Mutations in a minibinder against a Pseudonocardiaceae HAD hydrolase

The target was a HAD superfamily hydrolase (TIGR01509 family) from Pseudonocardiaceae. Its site lay mainly near the C-terminus, comprising a strand, the flanking helices and an acidic tail.

Target sequence: MPAEAVLFDFNGTLSDDEPLLLRIFTELFAEHLNWRMSPDEYYTRLAGLSDEEIVRTAVTERIGDSPDTVRLLLDRRRQRYRELFAERPTITESALALVQLLSERGIPQGIVTGASRIDVSYALSTVGIEDQFDALVCMEDVHAGKPDPEGYLRGARELGIRPERTYVFEDSVPGLRAARAAGMVGVAVVGTRPAGELRAEAHAVLDRLDTTAWQLLGEEN

Starting 67-residue binder: MDYLLVLSKDDDGNVWVEVYDENDPDGEPLAVVEFPPDESDEVRRFISDLFRGLIDPRRDRRYRRRR

Here is the predicted structure of the unmutated complex.
Amino acid sequence: MPAEAVLFDFNGTLSDDEPLLLRIFTELFAEHLNWRMSPDEYYTRLAGLSDEEIVRTAVTERIGDSPDTVRLLLDRRRQRYRELFAERPTITESALALVQLLSERGIPQGIVTGASRIDVSYALSTVGIEDQFDALVCMEDVHAGKPDPEGYLRGARELGIRPERTYVFEDSVPGLRAARAAGMVGVAVVGTRPAGELRAEAHAVLDRLDTTAWQLLGEEN
Amino acid sequence: MDYLLVLSKDDDGNVWVEVYDENDPDGEPLAVVEFPPDESDEVRRFISDLFRGLIDPRRDRRYRRRR
């Protein structure tokens, strides 16, 4: 079924940066919360949630409700992410090629992310594609994060396209569940979670985010 | 009947399409088809025909493509 719109998750999907985020949060939680978080804990409990939800969950569980600590860790996450992204940008050439293809084909496209607007805008500007997106729905724009469908529904509304004609690219179970709850076509991108876990939650699975996706999205000729 | 599709591209640029029953995503694929890199329109046609019911991989494997 041809796509009328595309919505991308950012971290782990458009940007191949979940290992980077694991590194950042591991460092921050060890230093500030005395928590030696394992990779499995990150990927099973936190990956796919908004940055605020990730930090607030960790802070609350380890030291109790502390808005000041949450704010500090979010600020430190921003600083560290920018350093690492500038050194080696994680938005891949194959992802850029797909974004360009969608633009050339006149398919509206947007981003729905648990990251803050300033962080996403920095990454998109650094690789020169910020103007390629007709919608940018970030952590600050929603009341509830994934798996709640609010962000994806807002994204489709901003694109002016009905949910059932909107394709979502996601690397996480919460994100795929948000897409399903929004009535959209969820496409999993392998890299963050085992493919078997994603298969239960998606309509299709891609081994990477690249122009092969057009085979799902494009019209028959 | 709804399907789960798994798409991949190998190092030679061939596109692989695996078709699963959406209710049995960990089971055996209903079809596994390879398309050379110059057959991108054929991939879209296969997927379109599948969802339109013109191909039924549970009953007829003559539309299944192999490398």

The binder's first strand paired with target His203, Val205 and Asp207, while its helix lay against target Gln215 and the tail. All structures and binding changes were computed predictions, not measurements. Each trial mutated the incumbent, the best binder so far.

Trial 1 combined V6I and L7F in the first strand, where Val6 contacted target Val205 and Leu7 rested on target Leu206 and Leu216. The pair was predicted to diminish binding greatly. No reliable pose emerged, perhaps because the larger side chains crowded the paired strands.

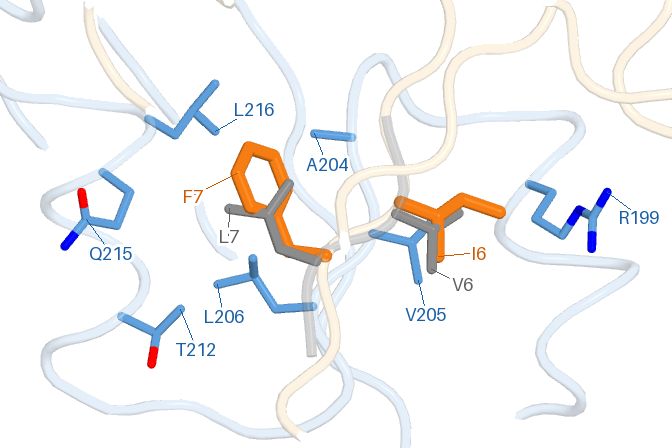
L7F and V6I (old side chains gray, new orange) near target Val205, Leu206 and Leu216 (blue). Only one of the repeated predictions is pictured each time, with dashes for its possible hydrogen bonds; a bond that most other predictions lack is treated as absent in the text.

Trial 2 introduced V15P and R52W. Second-strand Val15 had grazed target Thr212, and helical Arg52 had formed a salt bridge with target Glu220. Predicted binding diminished sharply, and the binder could not be placed confidently. Proline may have disrupted the sheet, while tryptophan could not replace the charge.

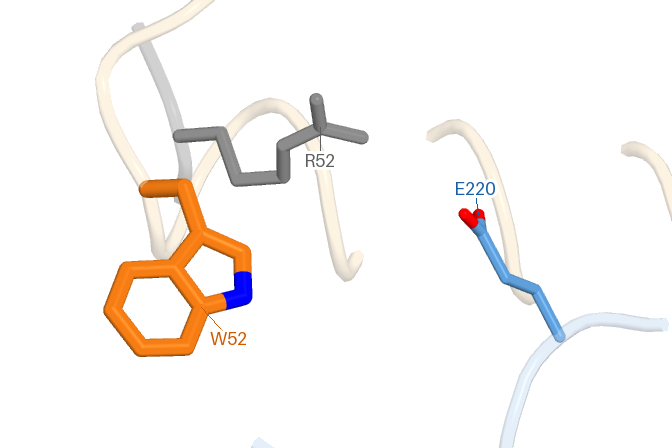
R52W near target Glu220.

Trial 3 paired K9Q, at a first-strand lysine hydrogen-bonded to target Thr212, with R52Y at the salt bridge. This was predicted to diminish binding. Gln9 kept the hydrogen bond, whereas Tyr52 only brushed target Met1 and Pro2, suggesting a cost from the lost charge pair.

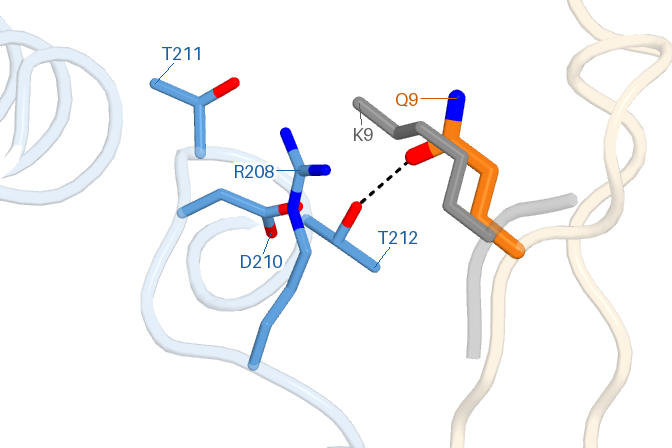
K9Q near target Asp210 and Thr212.

Trial 4 made Y3P and R44V. Loop residue Tyr3 had skimmed target His203; helical Arg44 had contacted target Trp214, Gln215 and Gly218 and hydrogen-bonded to the target Glu219 backbone. Modelled binding diminished greatly. Val44 kept some packing but lost that bond, and binder Leu5 lost its backbone bond to target His203, so both helix and strand may have loosened.

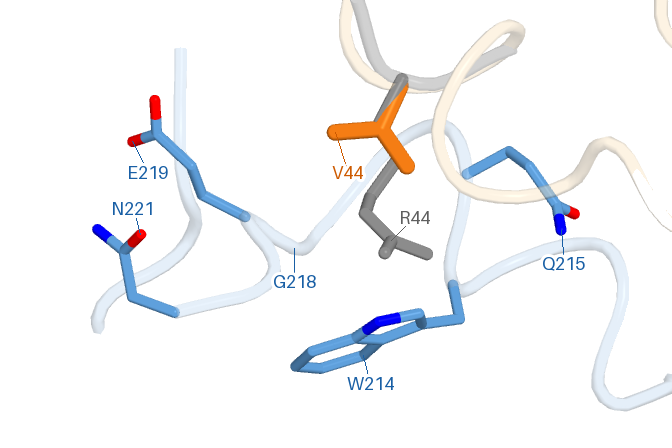
R44V near target Trp214, Gln215 and Glu219.

In trial 5, V6L and K9V replaced the residues contacting target Val205 and Thr212. They were predicted to diminish binding severely. Leu6 additionally reached target Arg199, and Val9 made a backbone bond to target Asp207 but merely rested against target Thr212. Added packing apparently did not compensate for removing the lysine or enlarging position 6.

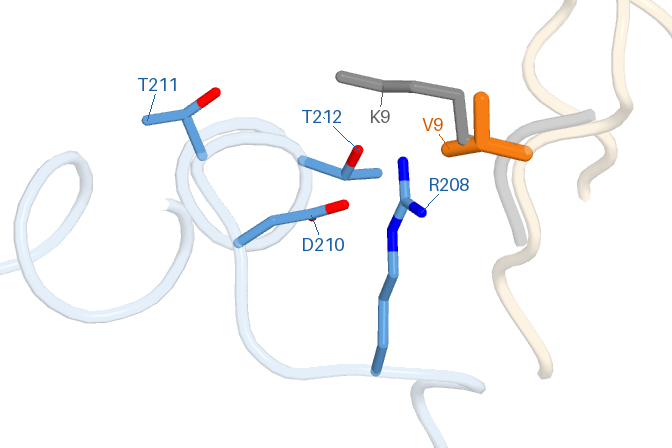
K9V near target Asp210 and Thr212.

Trial 6 tested Y20A and D41P. Second-strand Tyr20 had hydrogen-bonded to target Arg199, and helical Asp41 to target Asn221. Predicted binding was essentially unchanged, and the incumbent stayed. Both bonds disappeared, possibly offset by a salt bridge from binder Glu18 to target Arg199 and a hydrogen bond from binder Ser40 to target Gln215.

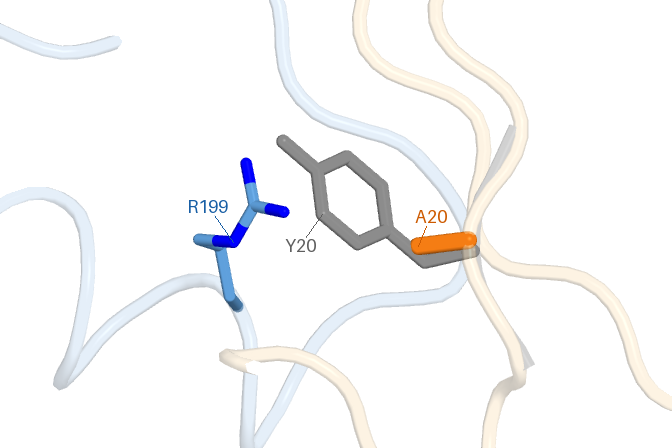
Y20A near target Arg199.

Trial 7 combined L4D, Y20R and D26E. First-strand Leu4 had lain against target Arg199 and Ala204, Tyr20 against that same arginine, and loop residue Asp26 near target Gly196. Computed binding diminished greatly, with no dependable pose. Charging a packing position and placing two arginines together were plausible causes.

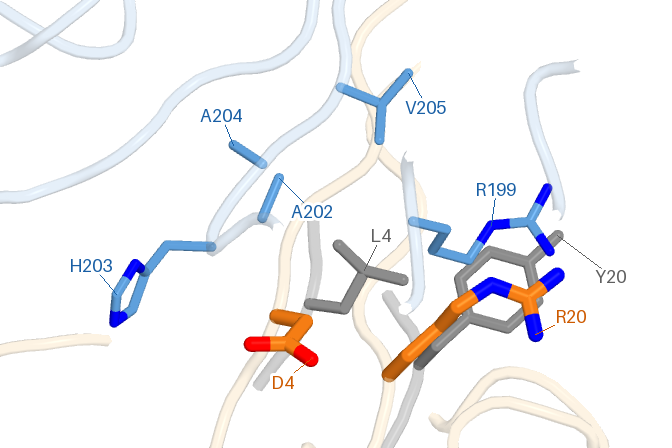
L4D and Y20R near target Arg199 and Ala204.

Trial 8 made L4S at that leucine and V43Q at a helical valine resting on target Gln215. Binding was predicted to diminish. Gln43 preserved its contact, but Ser4 only grazed the target and binder Tyr20 lost its bond to target Arg199, suggesting that serine was too small.

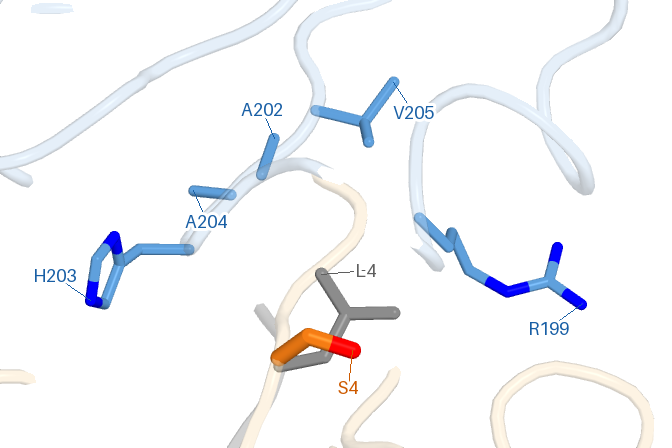
L4S near target Arg199, Ala202 and His203.

Trial 9 introduced V6I and L7E, facing target Val205, Leu206 and Leu216, plus R66F at a loop position without lasting contact. The set was predicted to diminish binding sharply. No reliable pose remained, plausibly because glutamate put a charge against the target's leucines.

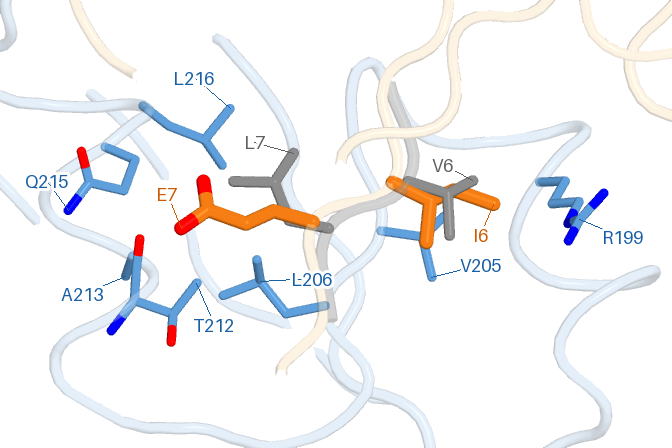
L7E and V6I, overlaid on the incumbent's pose, near target Val205, Leu206 and Leu216.

Trial 10 combined helical F51W with the loop mutations L54K and R59K. None of the old residues had steadily touched the target. The combination was predicted to boost binding and became the incumbent. Trp51 reached target Met1, while neither lysine made a steady contact. The larger ring may have helped, although its effect was not isolated.

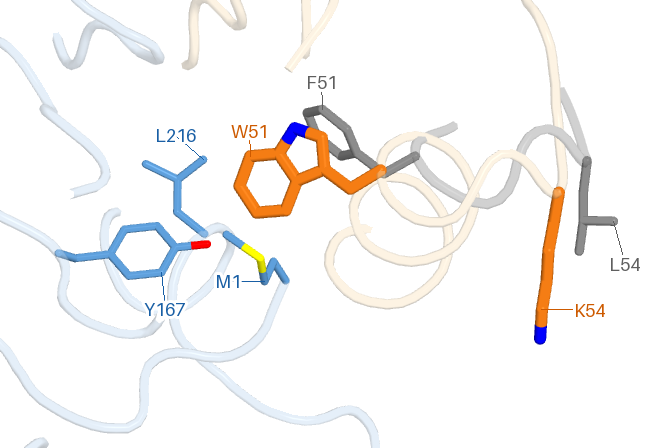
F51W and L54K with target Met1, Tyr167 and Leu216.

Trial 11 made L7W, against target Leu206 and Leu216, and V15Y, just touching target Thr212. Predicted binding diminished greatly. Both aromatic residues contacted target Thr212, whose bond to binder Lys9 vanished, and position 7 left target Leu216. The rings probably displaced better-fitting contacts.

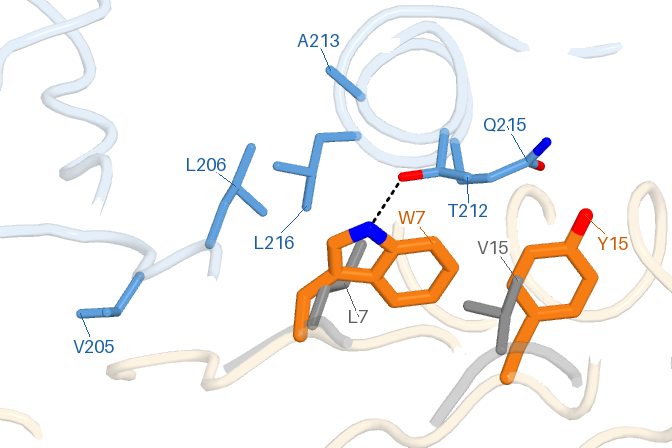
L7W and V15Y near target Leu206, Thr212 and Leu216.

Trial 12 tested V43K and R52H. Val43 contacted target Gln215, while Arg52 had no steady partner in this incumbent. The mutations were predicted to diminish binding severely. Lys43 retained the contact, but binder Arg44 lost target Trp214 and binder Arg45 its salt bridge with target Glu220. Another positive charge beside these arginines may have unsettled the helix.

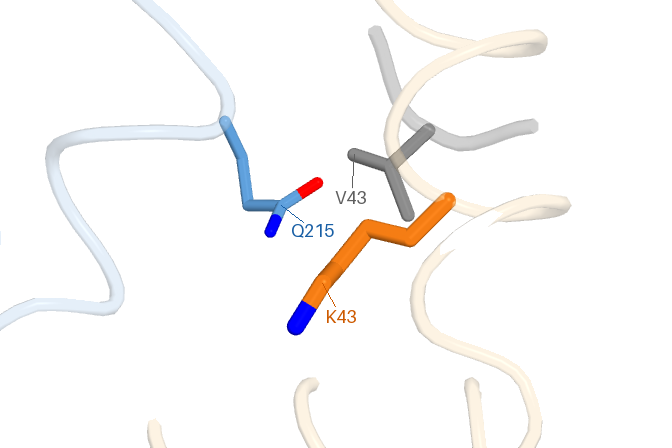
V43K near target Gln215.

In trial 13, D2P and P36E changed two loop residues lacking steady target contacts. They were predicted to boost binding and were carried forward. Neither new residue engaged the target, so direct contacts did not explain the gain. Elsewhere, binder Asp26 gained a salt bridge with target Arg199 and binder Arg44 a bond to the target Gly218 backbone, while binder Arg45 lost its salt bridge.

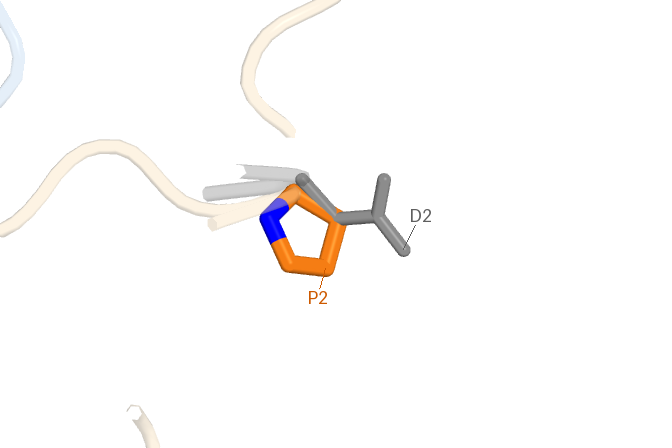
D2P, with no target residue close enough to draw.

Trial 14 paired Y20M, against target Arg199, with R44L, at the arginine then bonded to the backbone of target Trp214 and Gly218. Modelled binding diminished. Met20 made only glancing contact, and Leu44 kept most packing without the hydrogen bonds. As with valine, a nonpolar side chain seemed an incomplete substitute at position 44.

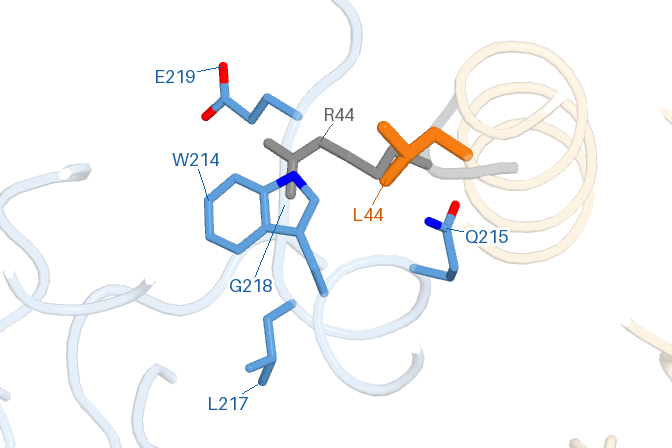
R44L near target Trp214, Gln215 and Gly218.

Trial 15 introduced V6Q and E22P. Val6 by then only brushed target Arg199 and Val205, and loop residue Glu22 had no steady contact. Predicted to boost binding, this variant became the incumbent. Gln6 hydrogen-bonded to target Arg199 and lay against target Val205. Its amide offered a bond unavailable to isoleucine or leucine, though loop stiffening by proline may also have contributed.

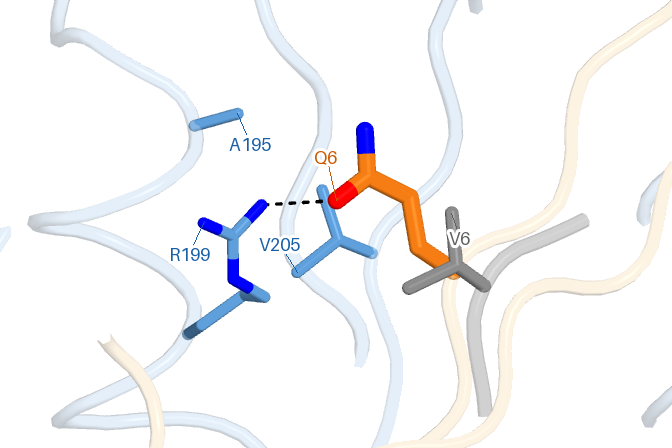
V6Q near target Arg199 and Val205.

Trial 16 made L7Q, against target Leu206 and Leu216, and D41S, at the partner of target Asn221. The pair was predicted to diminish binding. Gln7 kept the strand pairing and bonded to the target Thr212 backbone but lost target Leu216, while Ser41 disengaged. The new polar bond apparently did not repay these losses.

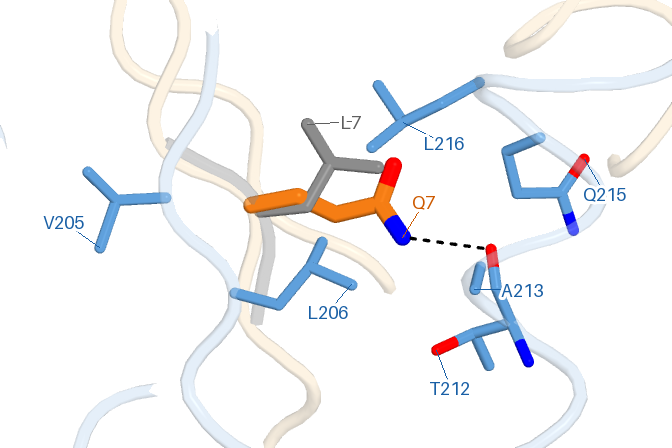
L7Q near target Leu206, Thr212 and Leu216.

Trial 17 combined L7W, at the same hydrophobic contact, with R44L, at the arginine now bonded to the target Glu219 backbone. Computed binding diminished greatly, and no pose was trustworthy. Strand and helix anchors were probably compromised together.

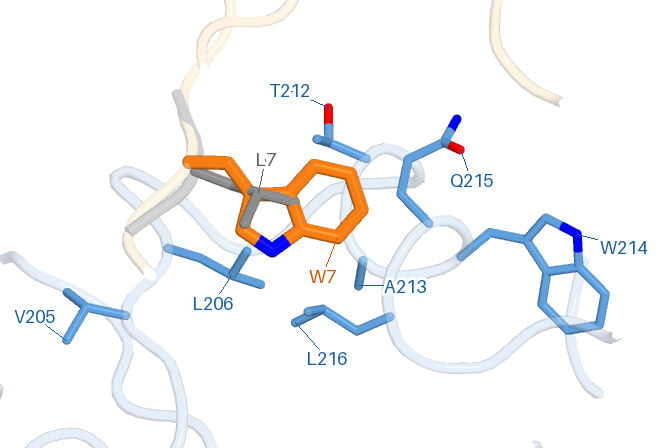
L7W, overlaid on the incumbent's pose, near target Leu206 and Leu216.

Trial 18 tested L5W and D26H. The Leu5 backbone paired with target His203 and Val205, and Asp26 grazed target Gly196. Binding was predicted to diminish sharply. Trp5 kept the pairing and reached target Ala204, and His26 settled against target Gly196, but binder Ile47 and Ser40 lost their contacts with the target helix. Tryptophan's bulk may have pushed the binder helix away.

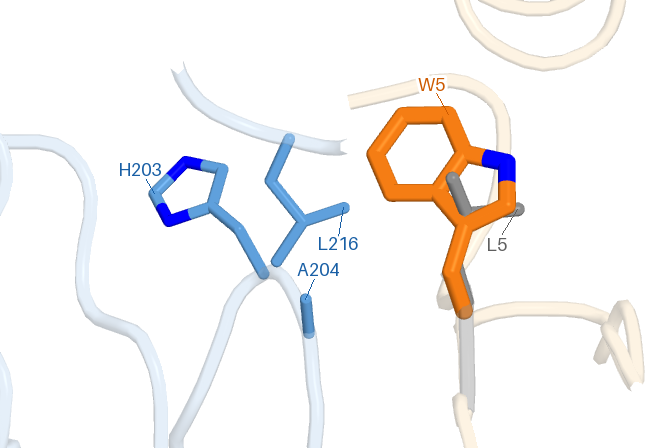
L5W near target His203, Ala204 and Leu216.

The best design came from trial 15 and carried D2P, V6Q, E22P, P36E, F51W, L54K and R59K. Together these were predicted to boost binding greatly over the start, with a confidently modelled interface.

Final sequence: MPYLLQLSKDDDGNVWVEVYDPNDPDGEPLAVVEFEPDESDEVRRFISDLWRGKIDPRKDRRYRRRR

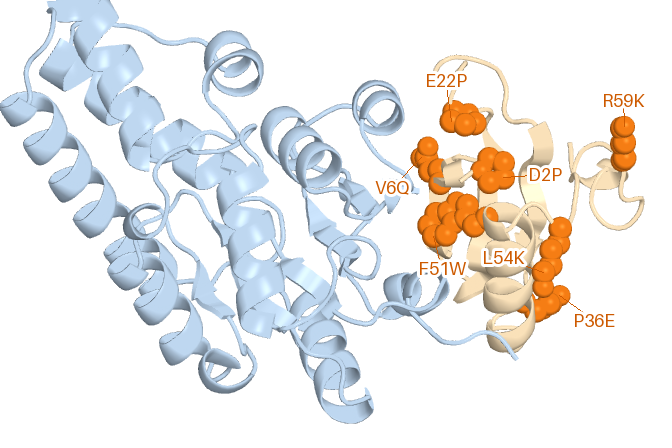
The final complex, with the target pale blue, the binder pale orange and mutated side chains as orange spheres.

Overall, the predictions favored a binder strand paired through Leu5 and Leu7 with target His203, Val205 and Asp207. Leucine at position 7 suited target Leu206 and Leu216, and Lys9 supplied a hydrogen bond to target Thr212. Around target Arg199, they favored packing from binder Leu4 and a polar partner such as Gln6, while Tyr20 appeared more dispensable. On the binder helix, the preferred arrangement placed Val43 and Ile47 against target Gln215, Arg44 against the tail's backbone, Arg52 opposite target Glu220, and a large aromatic residue, Trp51, against target Tyr167, His203, Ala204 and Leu216. Although mutations were never tested singly, the predictions argued against aromatic or polar residues at binder position 7, tryptophan at 5, small polar or acidic residues at 4, proline at 15, lysine at 43 and nonpolar replacements at 44.